# Nanobody variants against Killer protein

The target was Killer protein from Enterobacteriaceae.

Target sequence: MIMNFRHKGLRDLFLLGKTSGVIPTQVKRLRHRLAVIDAACCLADIDMPGYRLHPLSGDRDGIWAISVSGNWRITFEFVNGDAYILDYEDYH

Starting nanobody, numbered sequentially rather than by an antibody scheme: EVQLVESGGGLVQPGGSLRLSCAASGFSFKDYAMSWVRQAPGKGLEWVATIQGFGSFSYYVDSVKGRFTISRDNAKKSLYLQMNSLRAEDTAVYYCARRSVVYDDDPFRNYFDHRGQGTLVTVSS

Here is the predicted structure of the unmutated complex.
Amino acid sequence: MIMNFRHKGLRDLFLLGKTSGVIPTQVKRLRHRLAVIDAACCLADIDMPGYRLHPLSGDRDGIWAISVSGNWRITFEFVNGDAYILDYEDYH
Amino acid sequence: EVQLVESGGGLVQPGGSLRLSCAASGFSFKDYAMSWVRQAPGKGLEWVATIQGFGSFSYYVDSVKGRFTISRDNAKKSLYLQMNSLRAEDTAVYYCARRSVVYDDDPFRNYFDHRGQGTLVTVSS
């Protein structure tokens, strides 16, 4: 289950369906990725084709990332079936 | 005061249908994602379905996908669950739940901050 967000636009999309806080061309991908993360019981449930699920390293150790489009990614912590501190990042 | 009241449960044969309702009051219903969760006898809570505040997107646990439909009427402050092709494993108390998804540093934050008293669904031949 998704427990909290760092990114307001993702939170508003997840709770309300409000699209104004995210990139319009990514709305469909974001909705489905958020649903997969929310429904997941373990990390393997998030390891979907095209998501490129991977851990971050260094000072971001303990954070997971999945691709949305281009350089845009959703990042989160995942503990015992629950996802925390969801953020939405452009790596470049 | 936040209130959620479930109704529409009952005894039904396998393959049958039921429609659950949830009446909401005491908060801005349209501004919250809403979920159905269920508890089978002697089991923990299981998430079933979620619908966004605008009602434009919904998603389901795999075991009910294609059989259950979550919907909402924001004007009536009501949440619904249409359950078709019911199975014995769907037997549970069903709860209407408000999603609470906020940023804070409290590790005890409950992601379902309010739920109703529940309505019992029994699927038995």

All structures and binding outcomes described here were computed, not measured.

## Phe57→Leu

The verdict on Phe57→Leu was reduced predicted binding. In the starting design, Phe57 of the binder's CDR2 loop rested against Arg31, His32 and Ala35 on a target helix. The leucine variant could not be placed reliably, so its contacts are unknown, but a flat ring may cover this surface better than a smaller, branched side chain. The starting design remained the parent, the best design so far and the basis for the next variant.

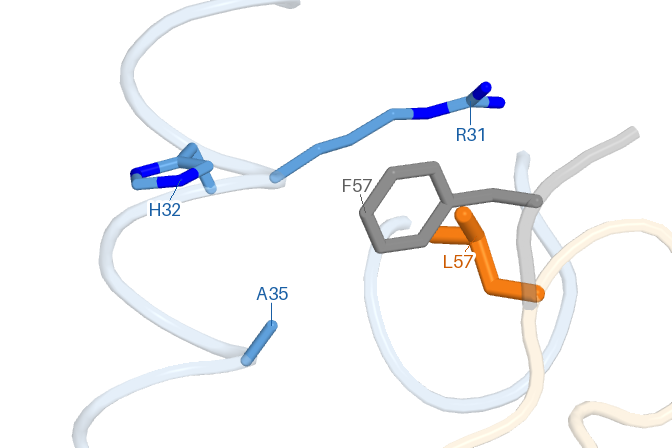
Phe57→Leu beside target Arg31, His32 and Ala35, with the old side chain gray, the new one orange and target residues blue. These views use one predicted model apiece and draw its polar contacts as dashes; the text counts only contacts that most of the models share.

## Tyr59→Phe/Val101→Ile

Once Tyr59→Phe/Val101→Ile was made, the predicted interaction with the target was undermined. In the parent, Tyr59 in CDR2 touched target Ala35 and hydrogen-bonded to Asp38, while Val101 in CDR3 nestled among target Asn4, Phe5, Phe14 and Leu15.

Phenylalanine lacks the hydroxyl for that bond, and isoleucine adds bulk where space may be tight. With no trustworthy model of the complex and two changes at once, neither could be singled out. Both were dropped.

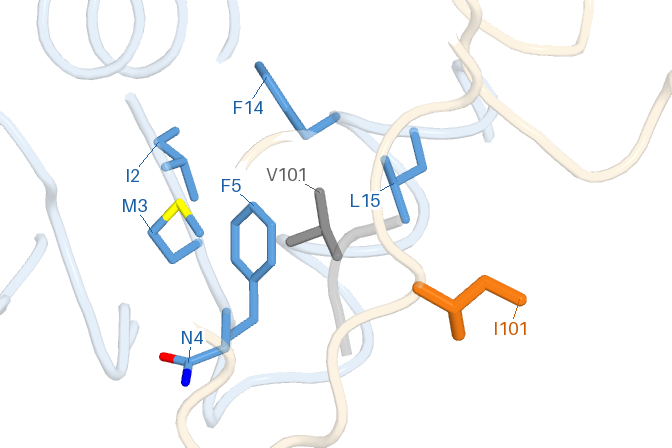
Val101→Ile among target residues including Asn4, Phe5, Phe14 and Leu15.

## Phe54→Asn

Introduced into the binder, Phe54→Asn improved the predicted affinity. Phe54 in CDR2 had lain against target Leu16, Gly17 and Lys18, where a helix gives way to a loop. Asparagine gave up the Lys18 contact, kept a backbone-to-backbone hydrogen bond with Leu16, and added side-chain bonds to the backbone of Leu16 and Gly17. Exposed backbone offers polar partners, which probably suit an amide better than a phenyl ring.

Elsewhere, binder Tyr103 reached target Asn4 and Tyr84, and binder Tyr111 hydrogen-bonded to target Asp82, although the binder's Gln52 and Val101 lost some contacts. This variant became the parent.

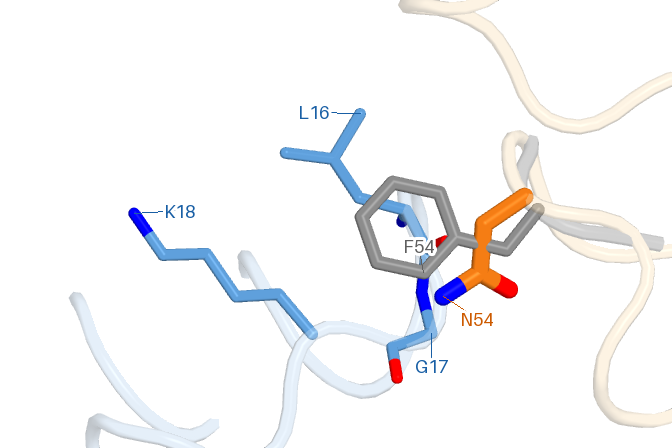
Phe54→Asn beside target Leu16, Gly17 and Lys18.

## Tyr103→Phe

The modelled interface after Tyr103→Phe was plausibly as stable as before. This CDR3 ring exchanged target Asn4 and Tyr84 for Arg6, His7, Lys8 and Arg11. Next to it, binder Val102 gained a contact with target Asn4 and a backbone hydrogen bond with Phe5. The gains and losses may have balanced, and the parent kept its tyrosine.

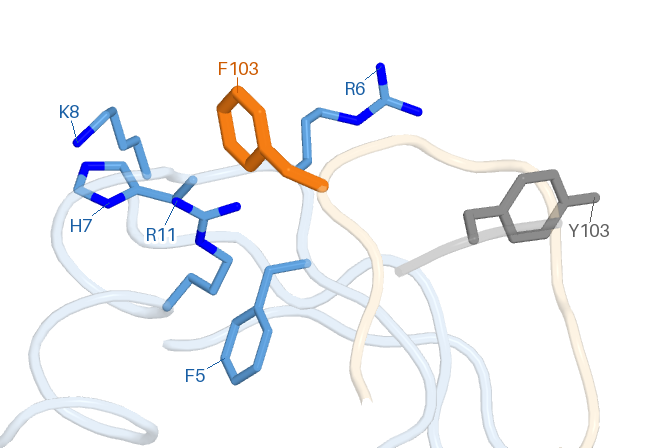
Tyr103→Phe near target Arg6, His7, Lys8 and Arg11, with the old binder overlaid on the new pose.

## Gln52→Val

For Gln52→Val, the prediction was improved binding. Gln52 in CDR2 had hydrogen-bonded to the backbone of target Leu13 and touched Phe14 and Gly17. Valine instead sat against target Leu16 and Gly17, while binder Tyr103 lost touch with target Tyr84.

Giving up a hydrogen bond need not be costly: a short side chain may fit more easily here, and it has less flexibility to lose on binding. Val52 was carried forward.

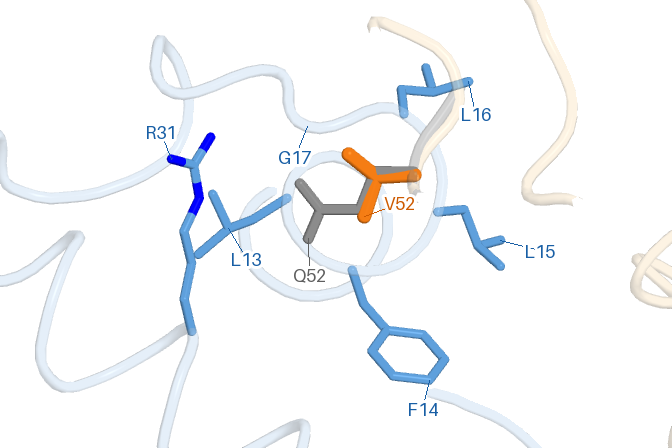
Gln52→Val beside target Leu13 through Gly17 and Arg31.

## Val52→Met

With Val52→Met in place, the predicted interaction was severely weakened. Methionine reached target Phe14 but lost valine's contacts with Leu16 and Gly17. Glutamine, another long side chain, had also reached Phe14, which suggests that extra length draws this position away from a better fit. Valine stayed.

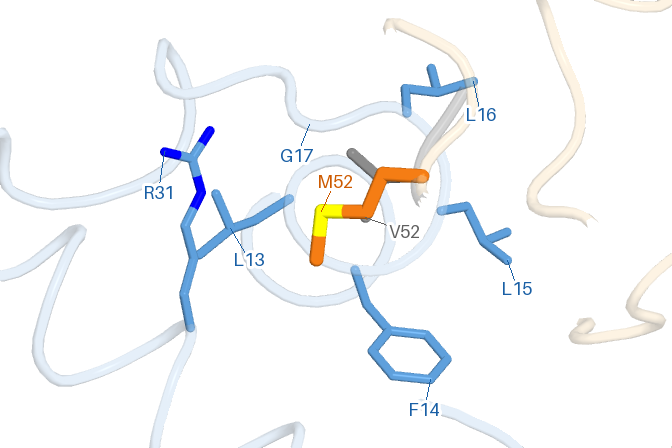
Val52→Met with nearby target residues including Phe14, Leu16 and Gly17.

## Phe108→Pro

Phe108→Pro gave the binder a higher predicted affinity. Phe108 in CDR3 had made no consistent contact with the target, whereas proline settled against target Met3. Its neighbors also engaged: binder Asp105 formed a salt bridge with target Arg6, and binder Pro107 met target Asn4 and Tyr84.

Proline restricts the backbone, so it may have held the loop in a shape that brought several residues to the surface together. This variant became the parent.

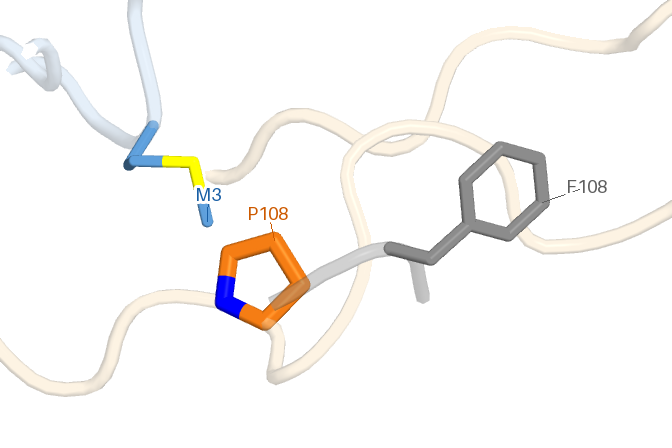
Phe108→Pro near target Met3, with the old binder overlaid on the new pose.

## Arg99→Val

After Arg99→Val, the interface was predicted to be far less stable. Arg99 in CDR3 had formed a salt bridge with target Asp38, hydrogen-bonded to the backbone of Ile2, and touched Met1 and Phe14. No dependable binding arrangement emerged for valine, which has neither the charge nor the reach to do the same work. The parent kept arginine.

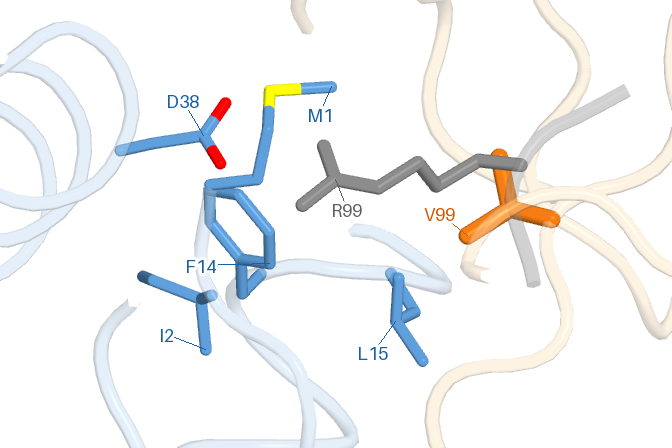
Arg99→Val among target Met1, Ile2, Phe14, Leu15 and Asp38.

## Tyr59→Ile

The verdict on Tyr59→Ile was sharply reduced predicted binding. Isoleucine removed both the ring that lay against target Ala35 and Asp38 and the hydroxyl that bonded to Asp38. The variant's position on the target was uncertain, but losing both features is a reasonable explanation. Unlike the earlier double mutation, this one isolated the importance of Tyr59, which was retained.

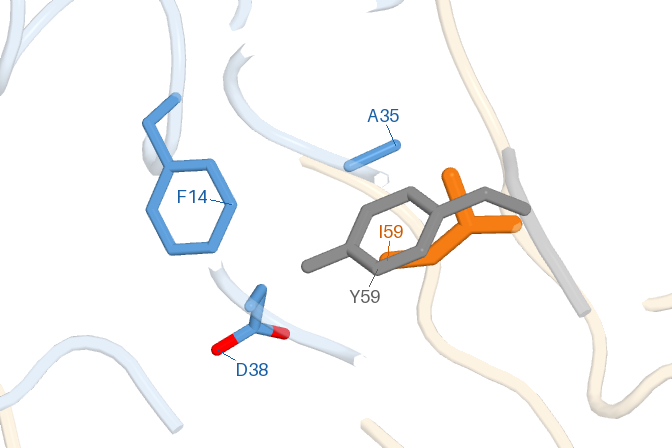
Tyr59→Ile beside target Phe14, Ala35 and Asp38.

## Val52→Asn

Once Val52→Asn was made, the predicted interaction was roughly preserved. Asparagine touched target Leu16 and Gly17, just as valine had. The two side chains differ in polarity but are similar in size, so compactness seems to matter more here than hydrophobicity. With no clear gain, the parent was unchanged.

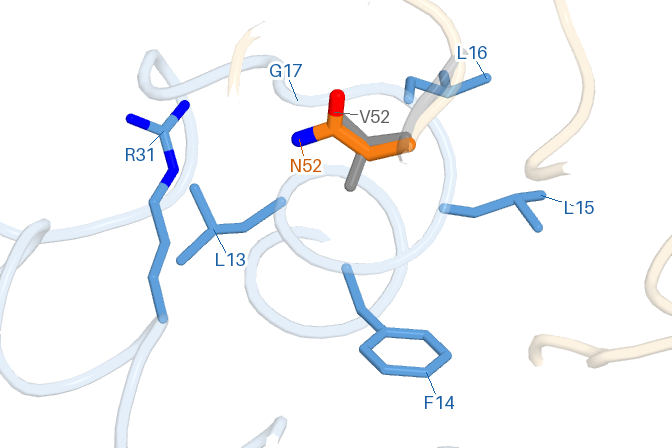
Val52→Asn beside target Leu13 through Gly17 and Arg31.

## Pro107→Leu

Introduced into CDR3, Pro107→Leu compromised the predicted affinity. Proline had contacted target Met3, Asn4 and Tyr84, and leucine held on to only Tyr84. A new hydrogen bond from the backbone of binder Asp106 to target Asn4 apparently did not compensate. Proline's compact ring probably fits this patch better while also shaping the loop, and it was kept.

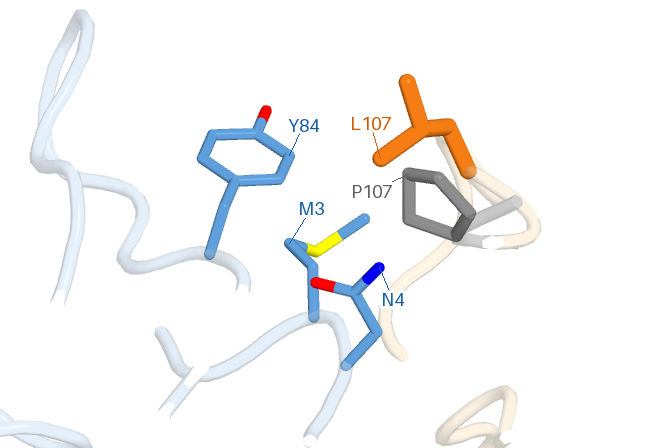
Pro107→Leu beside target Met3, Asn4 and Tyr84.

## Ser56→Asp/Asp104→Ser

The modelled interface after Ser56→Asp/Asp104→Ser was about as stable as the parent's. In CDR2, Ser56 had hydrogen-bonded to target Arg31, which aspartate only grazed despite its complementary charge. In CDR3, Ser104 kept the hydrogen bonds that Asp104 had made to target Asn4 and Phe5. Those bonds used the binder's backbone, which may explain why they survived a change of side chain. Small opposing effects could not be excluded, and neither mutation was carried forward.

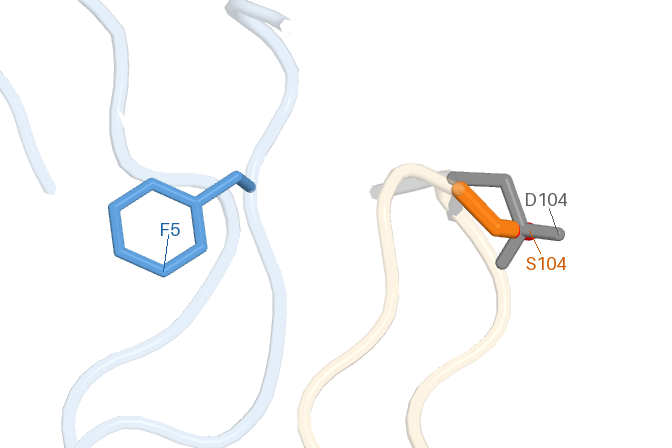
Asp104→Ser beside target Phe5.

## Pro108→Leu

For Pro108→Leu, the prediction was much weaker binding. Leucine lost proline's contact with target Met3 and found no lasting replacement. The damage spread along CDR3: binder Asp104 lost its backbone hydrogen bonds to target Asn4 and Phe5, and binder Asp105 lost its salt bridge to target Arg6.

Both phenylalanine and leucine had now fared worse than proline, supporting the idea that this position organizes the loop. Pro108 stayed.

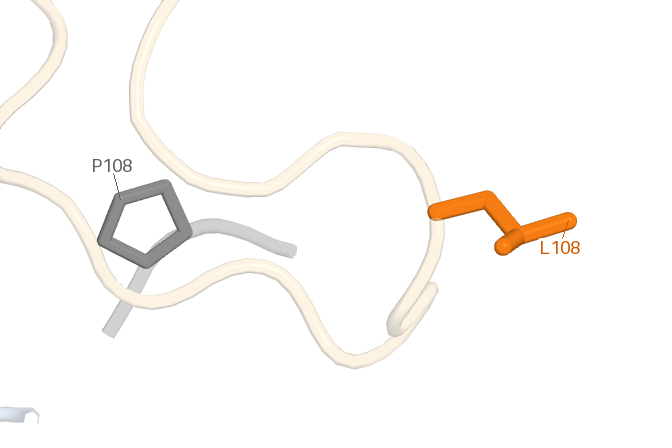
Pro108→Leu with the old binder overlaid on the new pose and no target residue close enough to draw.

## Val52→Ile

With Val52→Ile in place, the predicted interaction was badly undermined. Isoleucine kept the contact with target Gly17 but lost Leu16. That alone hardly explains so large an effect from one added carbon. Crowding is a possibility, since valine and asparagine were favored while the longer glutamine, methionine and isoleucine were not. The parent kept valine.

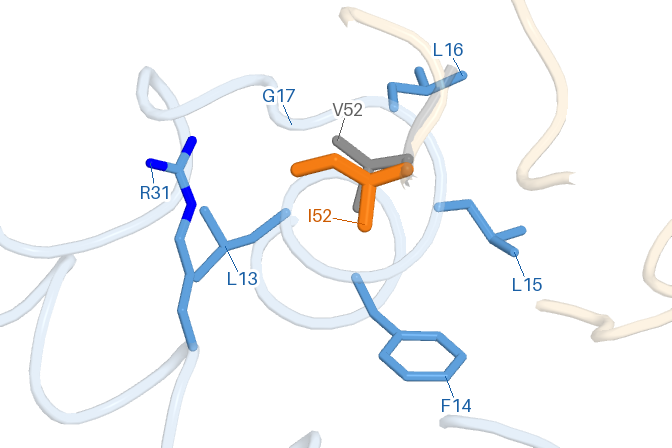
Val52→Ile with nearby target residues including Leu16, Gly17 and Arg31.

## Arg99→Ala

Arg99→Ala left the binder with a far lower predicted affinity. As with valine, no reliable complex was obtained. A methyl group cannot replace arginine's salt bridge to target Asp38 or its hydrogen bond to the Ile2 backbone. Together, the two substitutions suggest that Arg99 anchors the binder by spanning the target's N-terminus and a helix. It was retained.

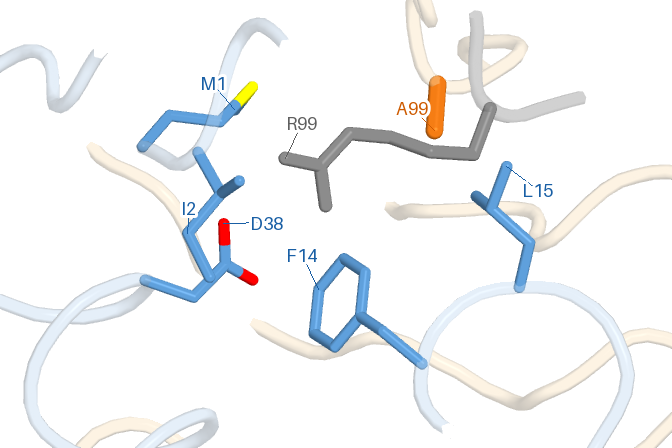
Arg99→Ala among target Met1, Ile2, Phe14, Leu15 and Asp38.

## Val102→Gly/Asp104→Gly

The modelled interface after Val102→Gly/Asp104→Gly was plausibly more stable. Val102 in CDR3 had touched target Asn4 and made a backbone hydrogen bond with Phe5. Gly102 gave up the Asn4 contact, kept the bond, and added others from its backbone to target Met3 and Arg11. Gly104 preserved the existing bonds to target Asn4 and Phe5, while binder Arg99 lost contact with target Phe14.

Glycine allows backbone angles that other residues resist, which may have let the loop lie closer along the target's N-terminal segment. Neither mutation was tested alone, so the credit belongs to the pair. Both entered the parent.

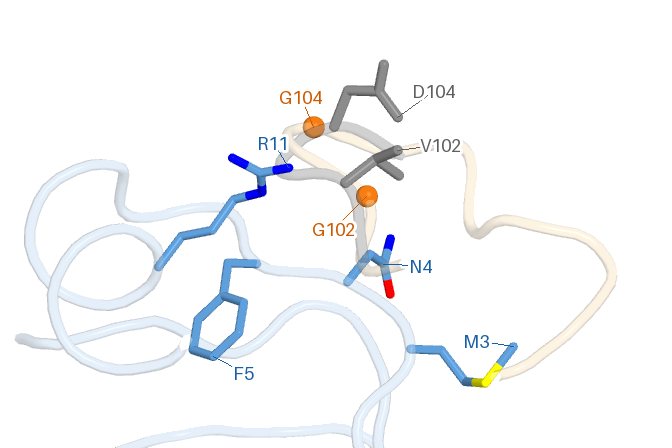
Val102→Gly/Asp104→Gly beside target Met3, Asn4, Phe5 and Arg11.

## Val52→Asn in the updated parent

The verdict on Val52→Asn was again essentially unchanged predicted binding. Asparagine matched valine's contacts with target Leu16 and Gly17, so the tolerance for a small polar residue held with the altered CDR3. Valine remained.

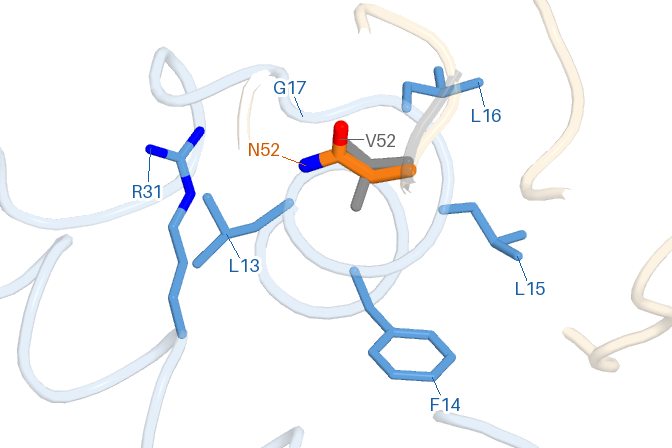
Val52→Asn beside target Leu13 through Gly17 and Arg31.

## The best design and what the target favors

The best design combined Gln52→Val/Phe54→Asn/Val102→Gly/Asp104→Gly/Phe108→Pro. Its predicted binding was far better than that of the starting nanobody, and its interface was modelled with confidence.

Final sequence: EVQLVESGGGLVQPGGSLRLSCAASGFSFKDYAMSWVRQAPGKGLEWVATIVGNGSFSYYVDSVKGRFTISRDNAKKSLYLQMNSLRAEDTAVYYCARRSVGYGDDPPRNYFDHRGQGTLVTVSS

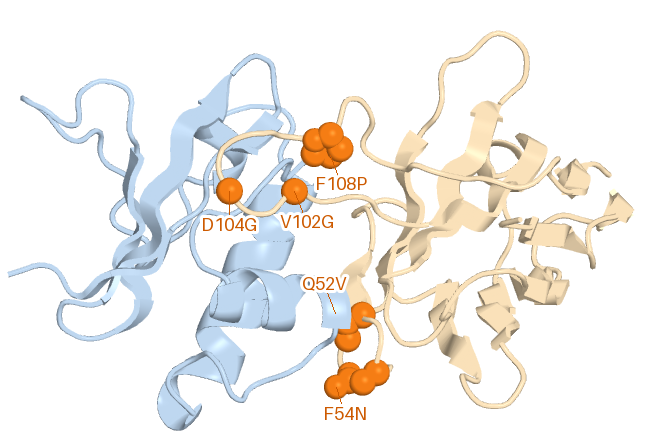
The final complex, with the target pale blue, the binder pale orange and side chains that differ from the start as orange spheres.

Against the target helix bearing Arg31, Ala35 and Asp38, the predictions favor aromatic rings at binder positions 57 and 59, with Tyr59 and the long, positively charged Arg99 both engaging target Asp38. Beside target Leu16 and Gly17, they favor a compact valine or asparagine at binder position 52 and an asparagine at 54 that can bond to exposed backbone.

Along the target's N-terminal segment, the shape of CDR3 appears to matter most. The favored loop has glycines at 102 and 104 making backbone hydrogen bonds, Asp105 paired with target Arg6, and prolines at 107 and 108 against target Met3. Position 103 accepts tyrosine or phenylalanine.

The predictions argue against longer side chains at binder position 52, aliphatic replacements for the rings at 57 and 59, small uncharged residues at 99, and leucine in place of either proline.